# Tuning a nanobody against a RING-type E3 ubiquitin transferase

The target was a RING-type E3 ubiquitin transferase from Pentapetalae, possibly a single domain of it.

Target sequence: MAPLLSAAEQAEQLKQDGINYFQKNRFAAAIDAYTEAITLCPNVPIYWTNRALCHRKRDDWTRVEEDCRRAIQ

Starting nanobody, numbered sequentially along the chain: QVQLVESGGGLVQAGDSLRLSCAASGRSIDLLIMGWFRQAPGKERERVASINYSGSRIDYADSVKGRFTISRDNAKRTLYLQMNTLKPEDTAVYYCAAIDYDINLYWGQGTQVTVSS

The predicted pose of the binder on its target:
């Protein structure tokens, strides 16, 4: 029985949603999914580096650098 | 593949200085951001300092501000940490980390710094 997801479980599902959007080149949607995962669990480096990859695909190097900085904080 | 190798650690007295180096080797790839981290026994790894490629953005942990200085030499692909006025609480394994422009994260193996009273 799985009545409620923890914040960590919700964040991991959001990461999977972001990966699926990313694979479909839906980078804005992927960014939104990763941002929500970060809100739930801000100390998981892969959420930040995945969002940085989205910004990389959009040539937004300012946001790439910021997310990478947060990944290693 | 990039490899990071730290050096310069050792046993010193409180008040002494040390300079850590981190040499990046492997592919000739510019590194977007580099940083120093440390982990004391029984504690979580914490960021000490980080620096972007140009050096225009530098961040320090509050506990080391004014005592430690991060710098990088992009031609040598080497990161430095000048540690002045060392305290026993600075005792830790110090790690180098870097992220390249393809957003790959690399960690070094660490170098031990021990500061005795």
């Amino acid at each position: 029985m799985a009545p409620l997801l923890s914040a960590a479980e919700q964040a991991e599902q959001l990461k999977q949603d972001g990966i699926n959007y990313f694979q479909k080149n839906r980078f804005a949607a992927a960014i939104d999914a990763y941002t929500e995962a970060i809100t739930l669990c801000p100390n998981v480096p892969i959420y930040w580096t995945n969002r940085a990859l989205c910004h990389r695909k959009r040539d937004d190097w300012t946001r790439v650098e910021e997310d990478c900085r947060r990944a290693i904080q | 593949q990039v490899q990071l190798v730290e050096s310069g650690g050792g046993l010193v007295q409180a008040g002494d200085s040390l300079r850590l180096s981190c040499a990046a080797s492997g592919r000739s790839i510019d590194l977007l951001i580099m940083g120093w981290f440390r982990q004391a026994p029984g504690k979580e790894r914490e960021r000490v300092a980080s620096i972007n490629y140009s050096g225009s953005r530098i961040d320090y942990a509050d506990s080391v501000k004014g005592r430690f200085t991060i710098s990088r030499d992009n031609a040598k692909r080497t990161l430095y940490l000048q540690m002045n006025t060392l305290k026993p609480e600075d005792t830790a394994v110090y790690y180098c980390a870097a992220i390249d422009y393809d957003i790959n994260l690399y960690w070094g193996q660490g170098t031990q710094v021990t500061v005795s009273s």

Nothing was measured; all structures and effects on binding were predicted by a model.

## Trial 1

If L32->R were made, binding would probably be severely compromised. In CDR1, binder L32 had rested against target E65 and C68. Arginine might have paired with the glutamate, yet no reliable complex emerged, suggesting that a long, charged side chain fitted poorly here.

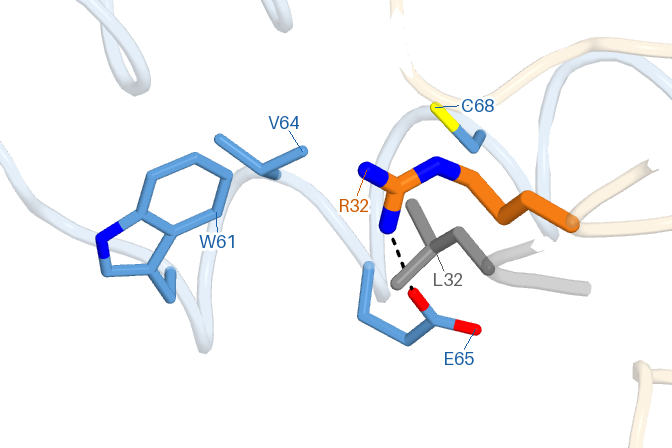
L32->R near target W61, V64, E65 and C68, with the old side chain gray, the new one orange and target residues blue. In every panel, a dashed line is a polar contact in that particular model; the discussion ignores those that don't recur across predictions.

## Trial 2

Variant S50->V + N52->G + L105->V showed a large predicted loss in affinity and could not be placed with confidence. Glycine removed the CDR2 amide that had hydrogen-bonded to target E65. That was a plausible but unisolated cause, since binder S50 had no stable contact and L105 only grazed target I72.

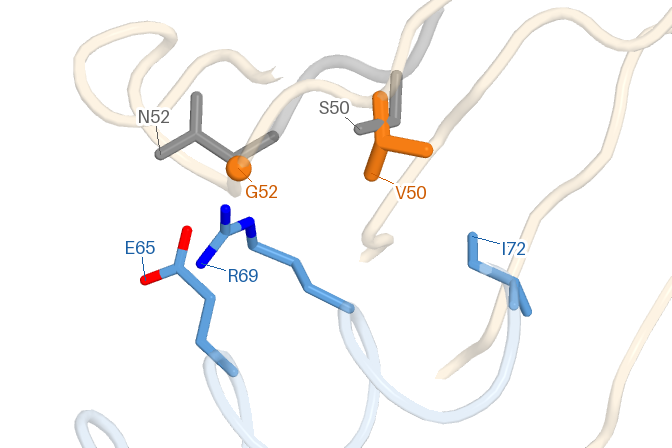
S50->V + N52->G beside target E65, R69 and I72.

## Trial 3

For Y101->F, the computed result was tighter binding, and the substitution was kept. Without its hydroxyl, this CDR3 ring still lay against target W61. Its backbone hydrogen bond to target R56 dropped out, as did binder L32's contact with target E65, so the contacts did not explain the gain.

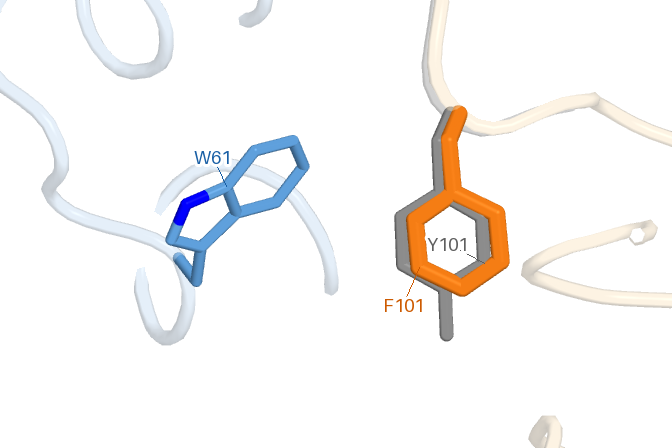
Y101->F beside target W61.

## Trial 4

With L32->E + I33->H + F101->G, binding would probably be much weaker. No dependable pose was found. The original hydrophobic side chains had together covered target W61, E65, C68, R69 and I72. Replacing them likely stripped away packing and brought a negative charge near target E65.

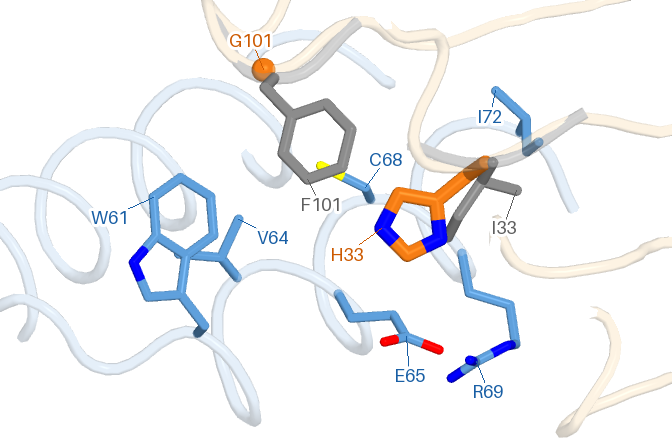
I33->H + F101->G, laid onto the earlier design's pose, with target W61, V64, E65, C68, R69 and I72.

## Trial 5

Variant S28->N + I29->T + I103->P gained predicted affinity and became the best design so far. Neither CDR1 position made steady contact before or after. In CDR3, proline retained isoleucine's packing against target T49, L53 and C68, but not R56, which also lost its salt bridge to binder D102. Binder L32 regained target E65, and binder L105 reached target P45. Proline may have stiffened the loop usefully, though it was not tested alone.

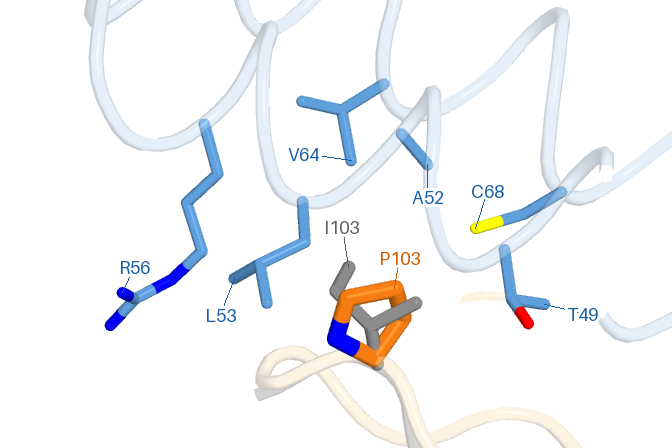
I103->P among target T49, A52, L53, R56, V64 and C68.

## Trial 6

Computed binding for S50->A + D59->Y + I99->V was far weaker, with no convincing bound arrangement. Binder I99, in CDR3, had pressed against target C68 and I72, while binder S50 and D59 only brushed the surface. A bulky tyrosine replacing the negative charge near target R69 may have been responsible, but the contacts left this open.

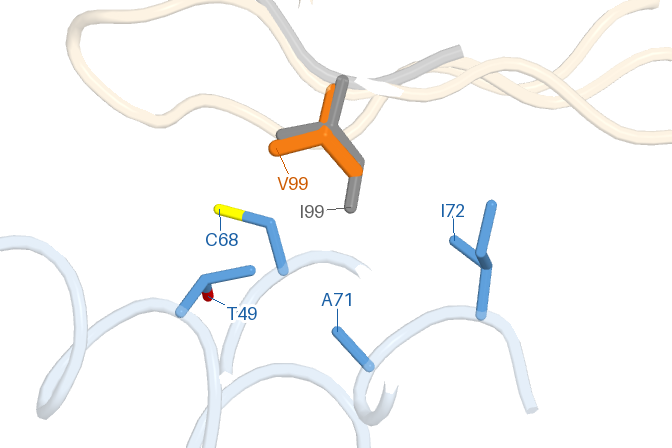
I99->V near target T49, C68, A71 and I72.

## Trial 7

If I33->F were made, binding would probably suffer greatly. This CDR1 isoleucine had spanned target C68, R69 and I72. Phenylalanine kept the first two but traded I72 for E65, suggesting that a flat ring fitted the hydrophobic patch less well than a branched chain.

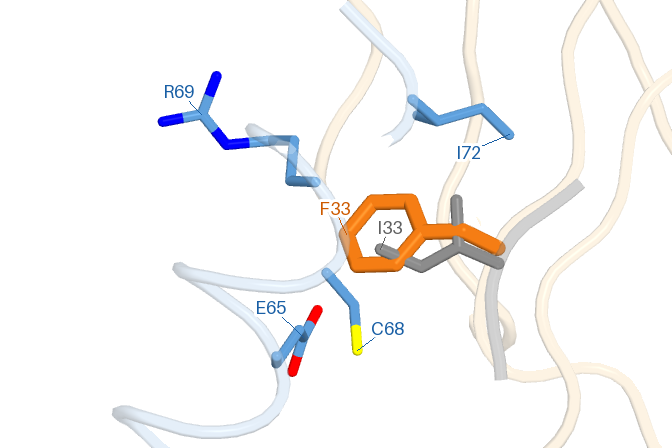
I33->F with target E65, C68, R69 and I72.

## Trial 8

Variant I99->A + F101->V + D102->E brought a predicted gain in affinity, and all three CDR3 substitutions were carried forward. Alanine still met target C68 and I72. Valine retained both the packing against target W61 and the backbone hydrogen bond to target R56, which had by now reappeared. Glutamate, like aspartate, only skimmed target L53 and R56.

Meanwhile, binder L32 and I33 left target C68 for V64 and E65 respectively, and binder F37 reached target Q73. The smaller side chains may have let the nanobody settle differently.

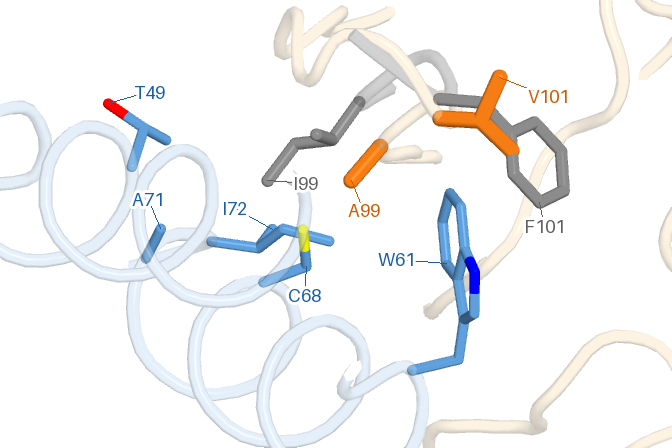
I99->A + F101->V with target T49, W61, C68, A71 and I72.

## Trial 9

For L32->K, computed binding was much weaker. Leucine had leaned on target V64 and E65, whereas lysine scarcely reached E65. A new hydrogen bond from binder R47 to the backbone of target R69 did not compensate. As with arginine, a potentially complementary charge seemed a poor exchange for hydrophobic packing.

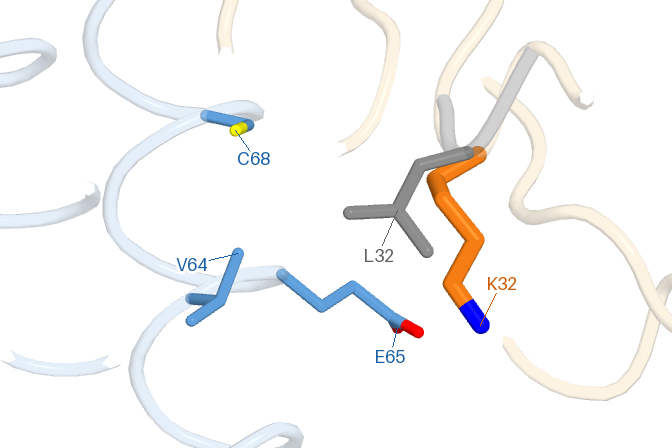
L32->K near target V64, E65 and C68.

## Trial 10

With R57->S, binding would probably be about the same, and the substitution was not kept. This CDR2 arginine had formed a salt bridge with target E66 while lying against the like-charged target R69. Serine instead hydrogen-bonded to R69, which also gained contacts with binder S50 and D59. These gains and the relief of repulsion apparently balanced the lost salt bridge.

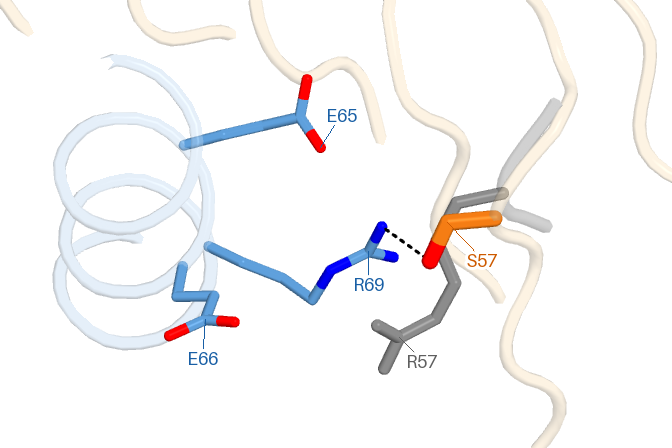
R57->S beside target E65, E66 and R69.

## Trial 11

Variant I33->P + N52->S + A99->I suffered a large loss in predicted affinity, leaving no trustworthy pose. Binder I33 had covered target E65, R69 and I72, and binder N52 had hydrogen-bonded to E65. Proline may have distorted CDR1, and serine may have been too short for that bond. Isoleucine at binder position 99 had been tolerated earlier.

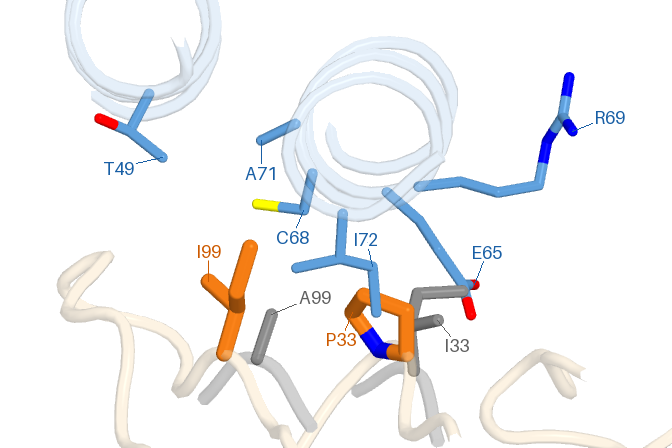
I33->P + A99->I with target T49, E65, C68, R69, A71 and I72.

## Trial 12

Computed binding for N28->D + V101->Y + P103->I was weaker. Binder position 28 stayed out of steady contact, and tyrosine kept valine's partners. Isoleucine reached further than proline, adding target A52, R56 and V64, but binder A99 lost target I72. A bulkier CDR3 thus touched more of the target while perhaps seating less well.

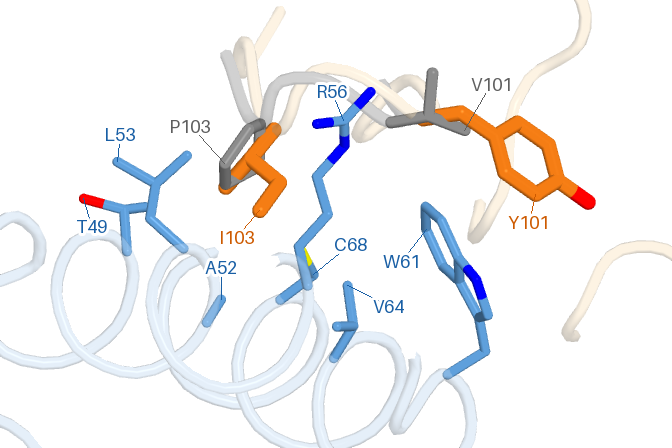
V101->Y + P103->I with target T49, A52, L53, R56, W61, V64 and C68.

## Trial 13

If S50->F were made, binding would probably be badly compromised. Where the CDR2 serine had only grazed target R69, the ring lay against R69, I72 and Q73. It seemed to crowd out its neighbours: binder I33 lost target I72, binder R57 lost its packing against target R69, and framework R45 lost its hydrogen bond to the backbone of target Q73.

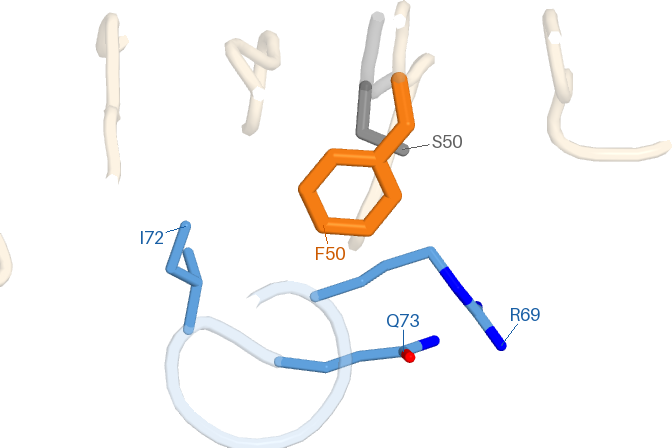
S50->F beside target R69, I72 and Q73.

## Trial 14

Variant R57->Y + V101->F + E102->Y lost predicted affinity. Contacts at the two CDR3 positions were unchanged. Binder Y57 still lay on target R69 but could not form a salt bridge with target E66. Binder D59 also lost its salt bridge to R69, and binder I33 slipped off target E65 and I72, any of which could have contributed.

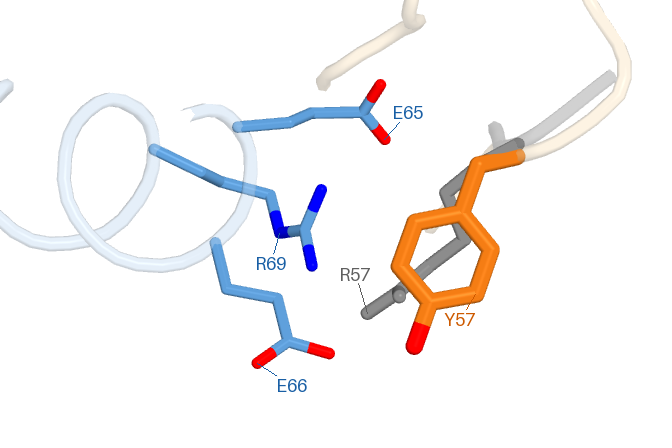
R57->Y near target E65, E66 and R69.

## Trial 15

For R57->D + A98->V + V101->L, computed binding was essentially unaltered, and the best design so far stood. Aspartate exchanged arginine's salt bridge to target E66 for one to target R69, suggesting that either charge could find a partner here. Binder position 98 remained at the fringe of target I72, and leucine preserved valine's contacts with target R56 and W61.

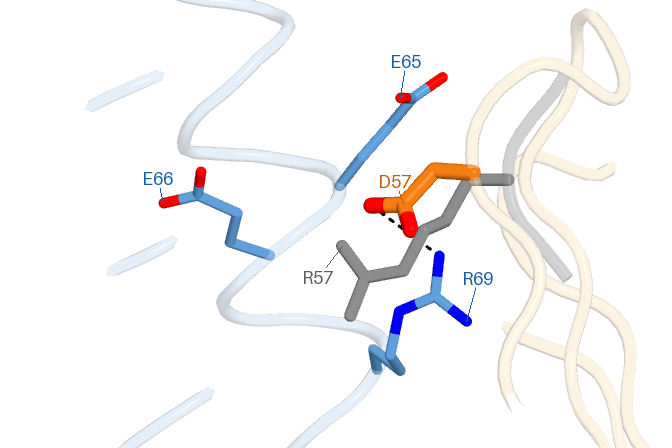
R57->D with target E65, E66 and R69.

## Trial 16

With N52->D + R57->W + V101->D, binding would probably be compromised. Binder D52 replaced a hydrogen bond to target E65 with likely charge repulsion. Tryptophan lay on target R69 and, as in the tyrosine variant, the salt bridges to target E66 and R69 both disappeared. Binder D101 kept valine's contacts, making CDR2 the likelier source of the loss.

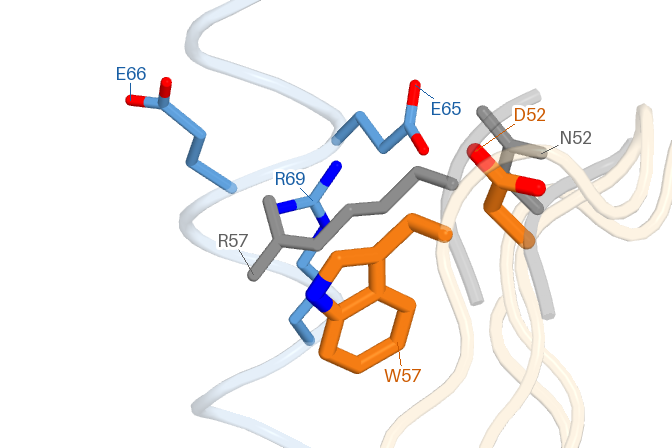
N52->D + R57->W beside target E65, E66 and R69.

## Trial 17

Variant D59->A + E102->K + L105->R showed a large predicted loss in affinity, and its placement was uncertain. Alanine removed the salt bridge to target R69, lysine put a positive charge near target R56, and arginine replaced a CDR3 leucine nestled against target T49 and A71. Each could have hurt.

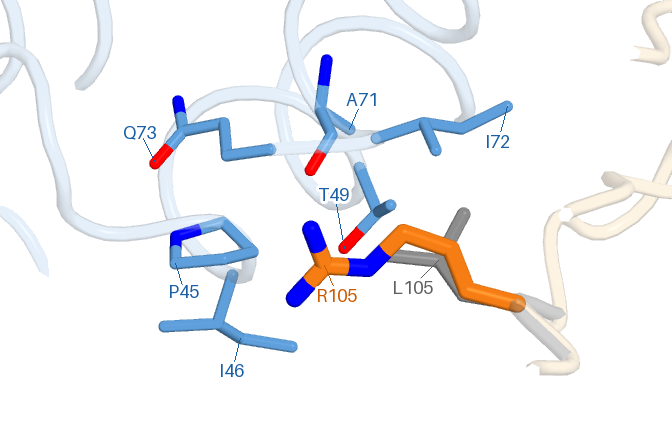
L105->R, laid onto the earlier design's pose, with target P45, I46, T49, A71, I72 and Q73.

## The final design and what the target wants

The best design overall came from trial 8 and differed from the start by S28->N + I29->T + I99->A + Y101->V + D102->E + I103->P. It was predicted to bind far better than the start, through a confidently modelled interface.

Final sequence: QVQLVESGGGLVQAGDSLRLSCAASGRNTDLLIMGWFRQAPGKERERVASINYSGSRIDYADSVKGRFTISRDNAKRTLYLQMNTLKPEDTAVYYCAAADVEPNLYWGQGTQVTVSS

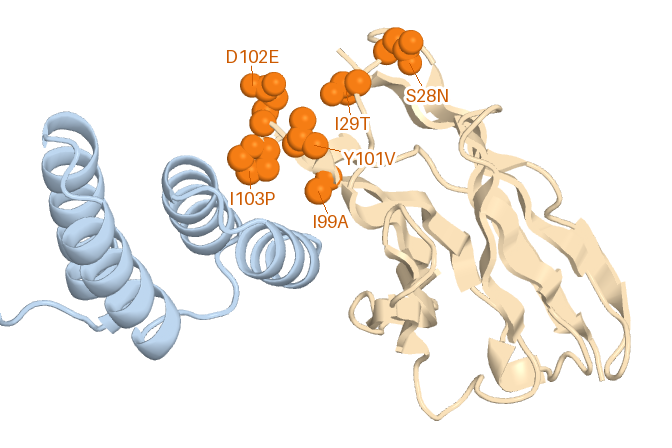
The whole final complex, with the target pale blue, the binder pale orange and side chains that differ from the start as orange spheres.

The predictions favored compact hydrophobic side chains on the binder: L32 against target V64 and E65, I33 and A99 around target I72, V101 against target W61, and P103 and L105 around target T49. Binder position 101 held target R56 through its backbone and needed no aromatic ring. Framework F37, R45 and W107 completed the grip around target I72 and Q73.

In CDR2, they favored a small residue at position 50, a neutral amide at 52 for target E65, and an aspartate at 59 for target R69, although the last two were only changed in combinations. Binder position 57 accepted arginine, serine or aspartate.

They disfavored charge at binder position 32, phenylalanine at 33 or 50 and, less certainly, aromatics at 57. Added bulk went with weaker predicted binding whenever it cost an existing contact with target I72, even when it created new contacts elsewhere.